# Fitting a minibinder to a Propionimicrobium phosphatase domain

How do you get a small protein to hold on to a surface that is both greasy and charged? At our site, a tryptophan and a tyrosine sit side by side on a loop, with acidic residues and arginines around them. A binder that covers such a surface displaces water, which suits the rings but is costly for any charge left without a partner.

Our target is a phosphotyrosine protein phosphatase I domain-containing protein from Propionimicrobium: MQKILFVCTGNICRSAMAEQIANYLSGQRGLDLEFDSAGVSDEEHGNPMDSRAVRVMKQHGYPVSPHQAKQVSRRMLDEADLAIGFTNAHVSRMKRIAPDANIRLMTDFDPEAVPGADISDPWYGGPEEFEIAICEIESALKGMLEEIV

We start from this helical minibinder of 92 residues: SRRVREALALFEELKALHEEKGGDDAVGFTAEEYERIREFFRRYVSLVGTSDLRALAGLVDEEVLDNLRIALQRYMEAQGEDFNDWRERQRQ

Structure prediction before any mutation:
Amino acid sequence: MQKILFVCTGNICRSAMAEQIANYLSGQRGLDLEFDSAGVSDEEHGNPMDSRAVRVMKQHGYPVSPHQAKQVSRRMLDEADLAIGFTNAHVSRMKRIAPDANIRLMTDFDPEAVPGADISDPWYGGPEEFEIAICEIESALKGMLEEIV
Amino acid sequence: SRRVREALALFEELKALHEEKGGDDAVGFTAEEYERIREFFRRYVSLVGTSDLRALAGLVDEEVLDNLRIALQRYMEAQGEDFNDWRERQRQ
């Protein structure tokens, strides 16, 4: 079983959505994969998925499970078979924490994405930004599941 | 847009200040510096729902933006203020 870790900043929007969408898509295909998520910061520790993220998840037909935000650690990165950041800054920060970990950018899995593209933080925006983020995550996750299985 | 240019100018000032404080997520801003960071986020949030938001978002360094926001959020919590409630009050 491969262990895949999604890491964004606060672990209440991008990485939380990605974990739960990946679980849903993987479960539908009967894949033997384990997903988890964390943030580079601890300011949201213990907090649930952002209510705006929950809303866009439901609008896209995904079930939403309980979530508790947590900060990424070197151990988490070293234990993951693959760690995925949503921006180049996330990737750089994870590489500083765990230089030997296998770390990739989310959009690297999406052949339709601009090479090296970030998935911008919807937290600062409104409903359109959450819709853009979930669509980019969905597209990249489908490519990821095809690549790793 | 003049709003994007003014916000970006303030961001570049704050980015330089962040570097002077040693970078990363460990910063020692003064109360006056925290209020300048708050002013930047007031401007940023006021652009939600406009093309100016996307323009500004494409010009700012997200790692610096995140570090400034985290610092401001912690400062505001120490003052008894909730960042999310404040942010919602800034939206037009």

Every verdict on binding comes from a calculation on a predicted structure, and nothing is measured. Each round mutates the running best, initially the starting design. Residues belong to the binder unless I assign them to the target.

## Round 1: D66W + R69I + Q73K

Carrying D66W + R69I + Q73K, the binder is predicted to attach far less firmly. All three sit on helix 4. Originally, D66 hydrogen-bonds to target T9 and Y124, R69 pairs with target E43 and lies against target W123 and Y124, and Q73 only grazes the surface. The variant cannot be placed reliably, and we cannot single out a culprit.

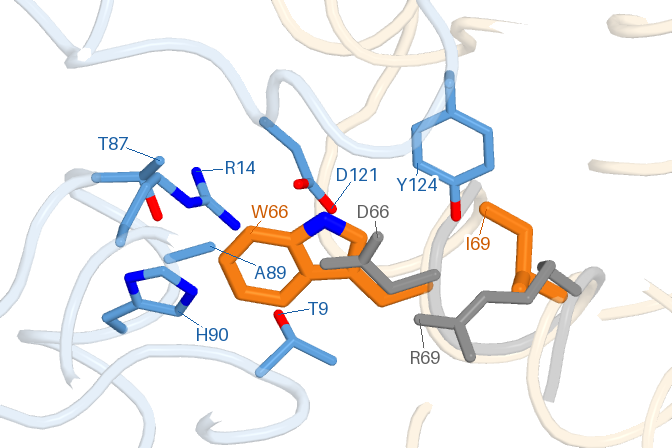
D66W and R69I overlaid on the earlier pose near target T9, D121 and Y124, with old side chains gray, new ones orange and target residues blue. The close-ups each come from a single predicted structure, whose polar contacts are dashed; only those that persist from model to model count as bonds in the text.

## Round 2: E62D + R69N + N84D

The E62D + R69N + N84D mutant should bind less avidly than the running best. On helix 4, we shorten E62, the partner of target R14, and remove R69's charge; N84, on helix 5, hardly meets the target. Lost salt bridges are plausible, but the new pose is uncertain.

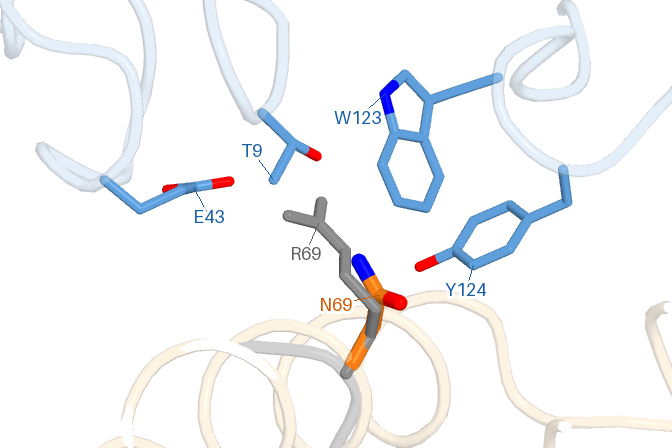
R69N overlaid on the earlier pose, beside target E43, W123 and Y124.

## Round 3: I70S

The I70S variant's predicted affinity decreases. I70, on helix 4, rests against target E43. Serine may be too small and polar to replace that contact, though we have no trustworthy pose to check.

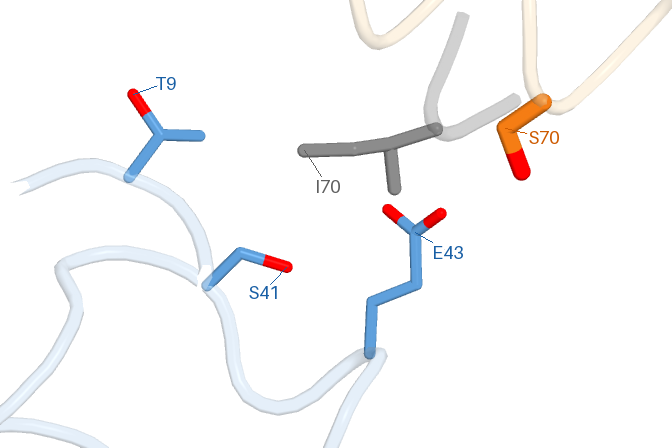
I70S with target T9, S41 and E43.

## Round 4: E62N + N84E

With E62N + N84E, we expect the binder to attach less firmly. Asparagine cannot form E62's salt bridge with target R14, and position 84 gains a negative charge near target W123. Either could hurt, and the modelled placement is too doubtful to say which.

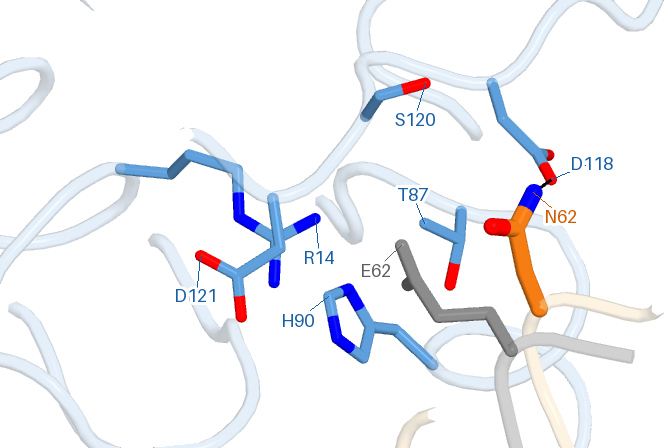
E62N near target R14, S120 and D121.

## Round 5: L65Y + I70Y + R87W

The L65Y + I70Y + R87W mutant should bind far less avidly. In the running best, L65 and I70 on helix 4 touch target Y124 and E43 respectively, while R87 on helix 5 meets target W123. Perhaps the bulky rings crowd the interface, but no dependable pose emerges. We still hold the starting design.

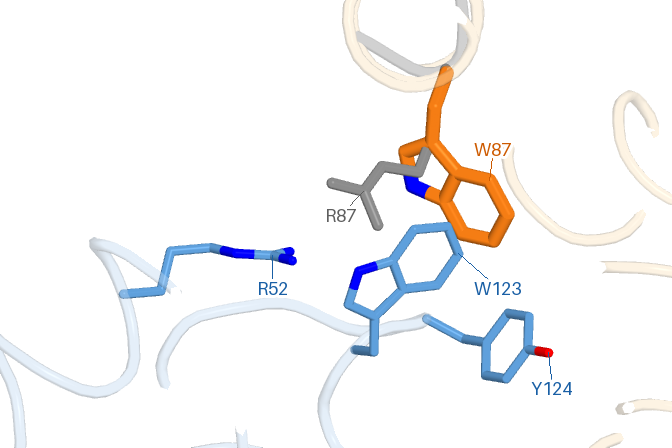
R87W overlaid on the earlier pose, with target R52, W123 and Y124.

## Round 6: Q73R

The Q73R variant's computed affinity increases. Where glutamine only brushes the target from helix 4, arginine forms salt bridges with target E43 and E44. Its reach and positive charge seem well suited to these neighboring acids. We carry Q73R forward.

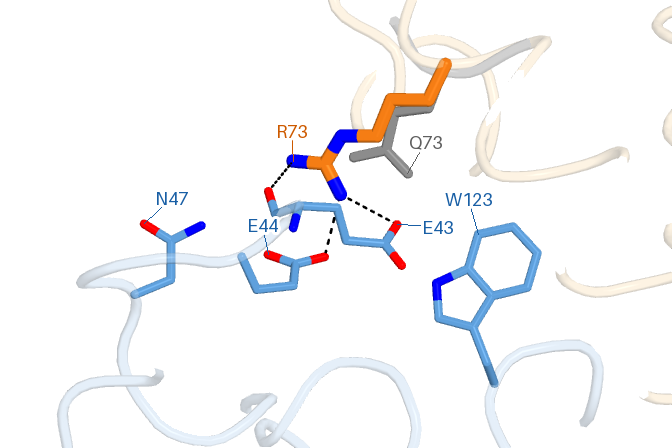
Q73R with target E43, E44 and W123.

## Round 7: V48A + L53Y

Carrying V48A + L53Y, the binder is predicted to attach more firmly. Loop residue 48 still touches target G125 as alanine. On helix 3, tyrosine keeps leucine's contact with target E129, extends to target Y124 and G125, and hydrogen-bonds to the backbone of target D121.

Elsewhere, G49's backbone bonds to target E129 and E88 pairs with target R52, while E62 and E63 give up contacts. The smaller residue may make room for the larger, but we cannot divide the credit. Both mutations join the running best.

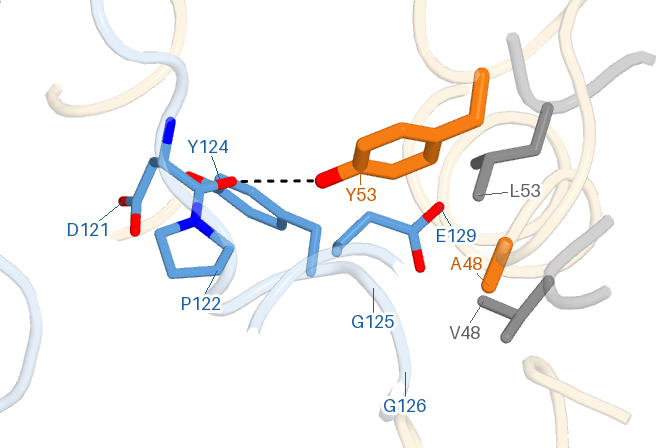
L53Y and V48A around target D121, Y124, G125 and E129.

## Round 8: R69I

The R69I mutant should bind far less avidly than the running best. Here we see this helix 4 mutation alone. Isoleucine still lies against target W123 and Y124, but loses the salt bridge to target E43 and the hydrogen bond to target Y124. Greasy contact apparently cannot replace arginine's polar tip.

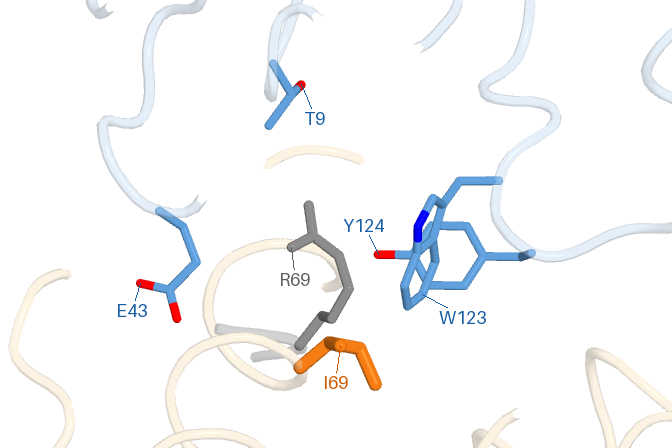
R69I beside target E43, W123 and Y124.

## Round 9: F83D

The F83D variant's predicted affinity falls steeply. F83 leans on target W123 from helix 5, whereas aspartate makes no lasting contact. Although W86 now touches that tryptophan, a small charged group seems a poor substitute for the ring.

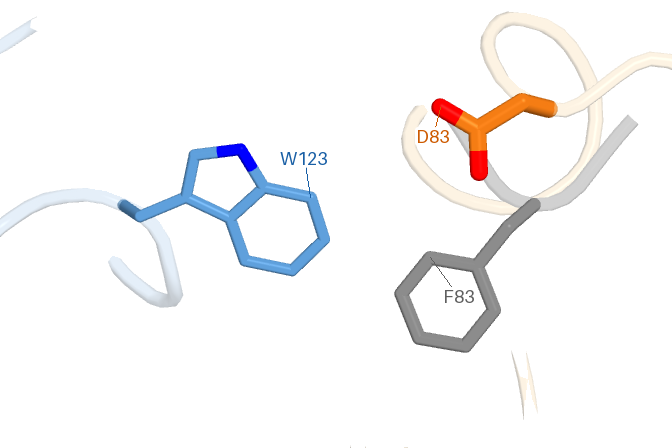
F83D beside target W123.

## Round 10: V45K

With V45K, we expect the binder to attach about as firmly. This helix 2 position trades packing against target Y124 for a hydrogen bond to the backbone of target G125, and brings a positive charge near target R52. Salt bridges shift elsewhere too, so gains and losses may cancel. We keep valine.

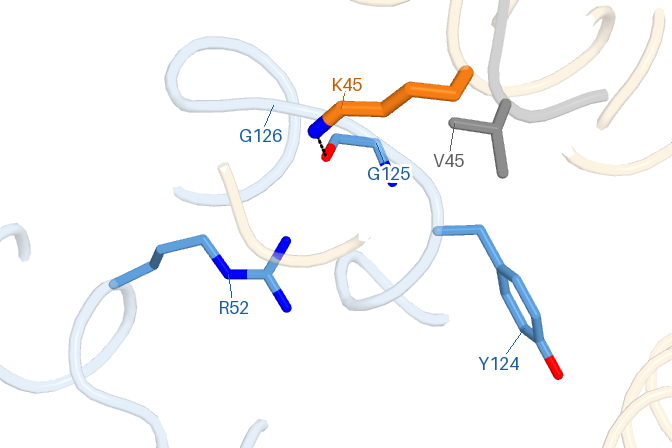
V45K near target R52, Y124 and G125.

## Round 11: F11Y + G58P + V64T

The F11Y + G58P + V64T mutant should bind much as the running best does. These positions, on helices 1, 3 and 4, have no persistent target contact before or after, which probably explains the indifference despite some shifts elsewhere. None is kept.

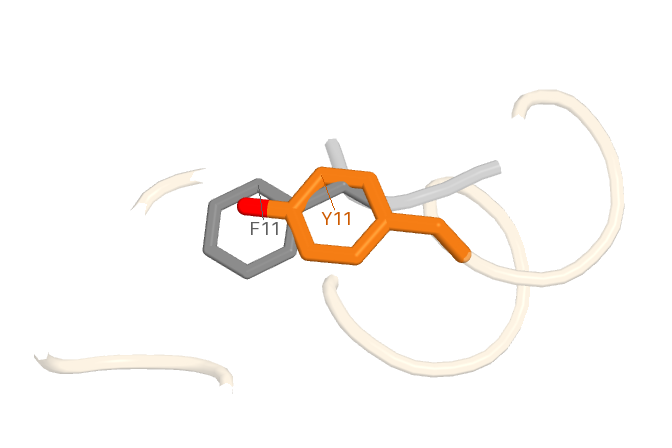
F11Y, with no target residue close enough to draw.

## Round 12: A48I + D66N + R69K

The A48I + D66N + R69K variant's modelled affinity decreases. I48 still touches target G125. On helix 4, lysine preserves the salt bridge to target E43 but drops the hydrogen bond to target Y124, while N66 gains one to that tyrosine. G49 and Y53 also lose their hydrogen bonds, perhaps because the larger residue 48 displaces the loop. The causes remain entangled.

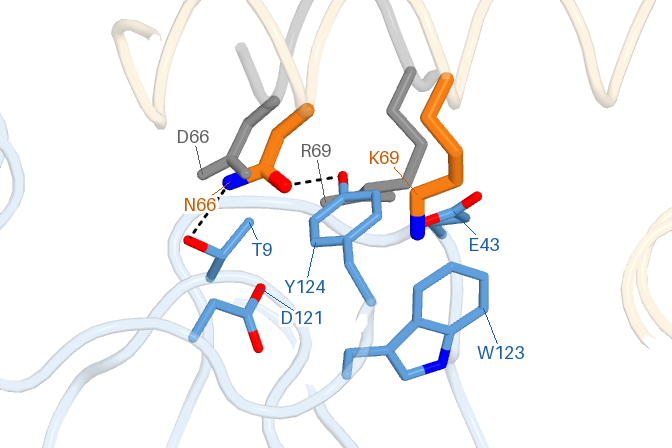
R69K and D66N with target T9, E43 and Y124.

## Round 13: V45T + A48M

Carrying V45T + A48M, the binder is predicted to attach far less firmly. Polar threonine on helix 2 gives up valine's contact with target Y124. Methionine still meets target G125, but the G49 and Y53 hydrogen bonds vanish again. Both lost packing and loop crowding could contribute.

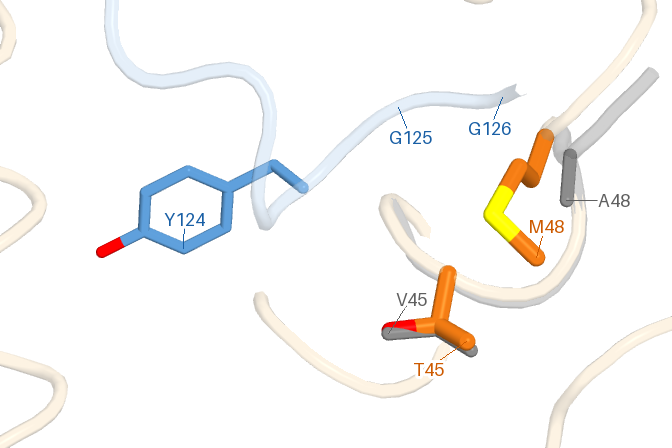
A48M and V45T near target Y124, G125 and G126, with the old binder overlaid on the new pose.

## Round 14: F41M + V45L + R87A

The F41M + V45L + R87A mutant should bind far more avidly. On helix 2, M41 maintains contact with target Y124, and L45 reaches target W123 as well as Y124. On helix 5, alanine still touches target W123 while removing a positive charge near target R52.

Fuller packing and less repulsion are reasonable explanations, though no mutation is tested alone. D24 also pairs with target R96. Notice that the G49 and Y53 hydrogen bonds disappear here too, so they seem dispensable. We carry all three mutations forward.

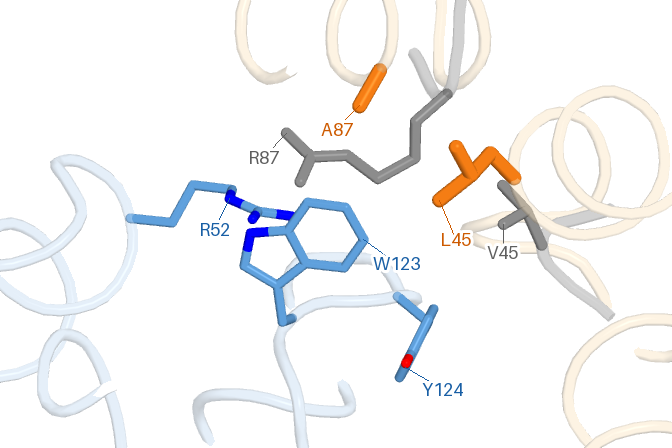
R87A and V45L with target R52, W123 and Y124.

## Round 15: D24N + A48L + R69Y

The D24N + A48L + R69Y variant's predicted affinity drops sharply. Y69 still meets the target's two aromatic residues and hydrogen-bonds to target E44, but arginine's salt bridges to target E43 and D121 are gone. Loop residue 24 loses its pairing with target R96. L48 spreads onto target G126, while Y53 leaves target Y124 and G125. Any of these could matter.

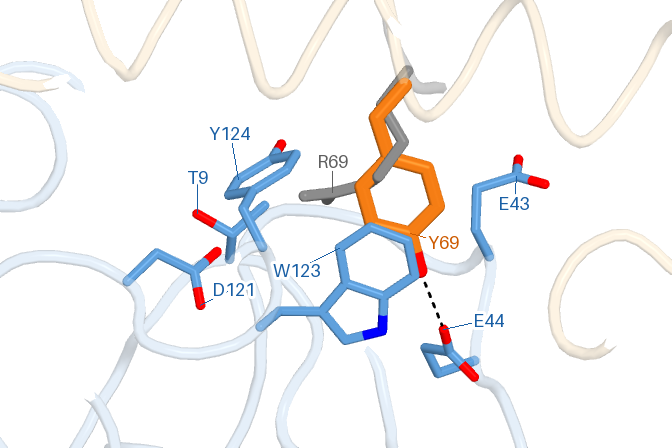
R69Y among target E43, E44, D121, W123 and Y124.

## Round 16: D24E

With D24E, we expect the binder to attach with about equal firmness. The longer acid keeps this loop's salt bridge to target R96 and adds one to target R93. The contacts do not explain why this brings no gain. We keep aspartate.

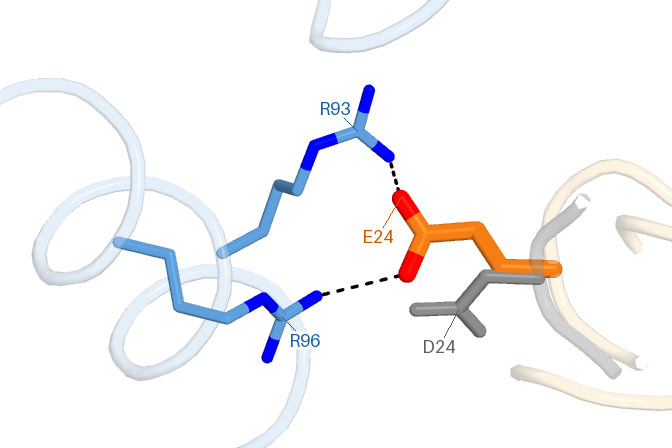
D24E with target R93 and R96.

## What this target wants

The overall best comes from round 14 and is predicted to bind far more strongly than the start. It carries F41M + V45L + V48A + L53Y + Q73R + R87A.

Here is its sequence: SRRVREALALFEELKALHEEKGGDDAVGFTAEEYERIREFMRRYLSLAGTSDYRALAGLVDEEVLDNLRIALRRYMEAQGEDFNDWAERQRQ

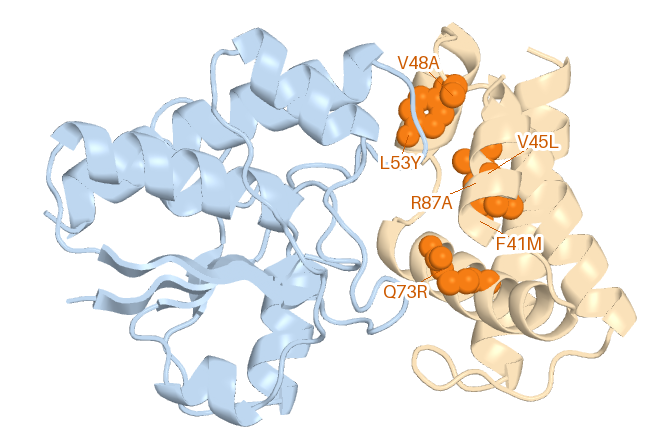
The final complex, with the target pale blue, the binder pale orange and side chains that differ from the start as orange spheres.

The predictions favor a hydrophobic cradle around target W123 and Y124, built from M41, Y44, L45, Y53, L65, F83 and A87. Beside it, they favor arginines at 69 and 73, facing the target's acidic E43 and E44, with nonpolar I70 between them. Single mutations support the choices at 69, 70, 73 and 83. Combined mutations suggest, less firmly, a small residue at 48 against target G125, glutamate at 62 opposite target R14, and a small neutral residue at 87 near target R52.

They argue against stripping the charge from 69, shrinking 70 to serine or putting an acid at 83. More tentatively, they discourage extra bulk at 48 and loading 65, 70 and 87 with aromatic rings.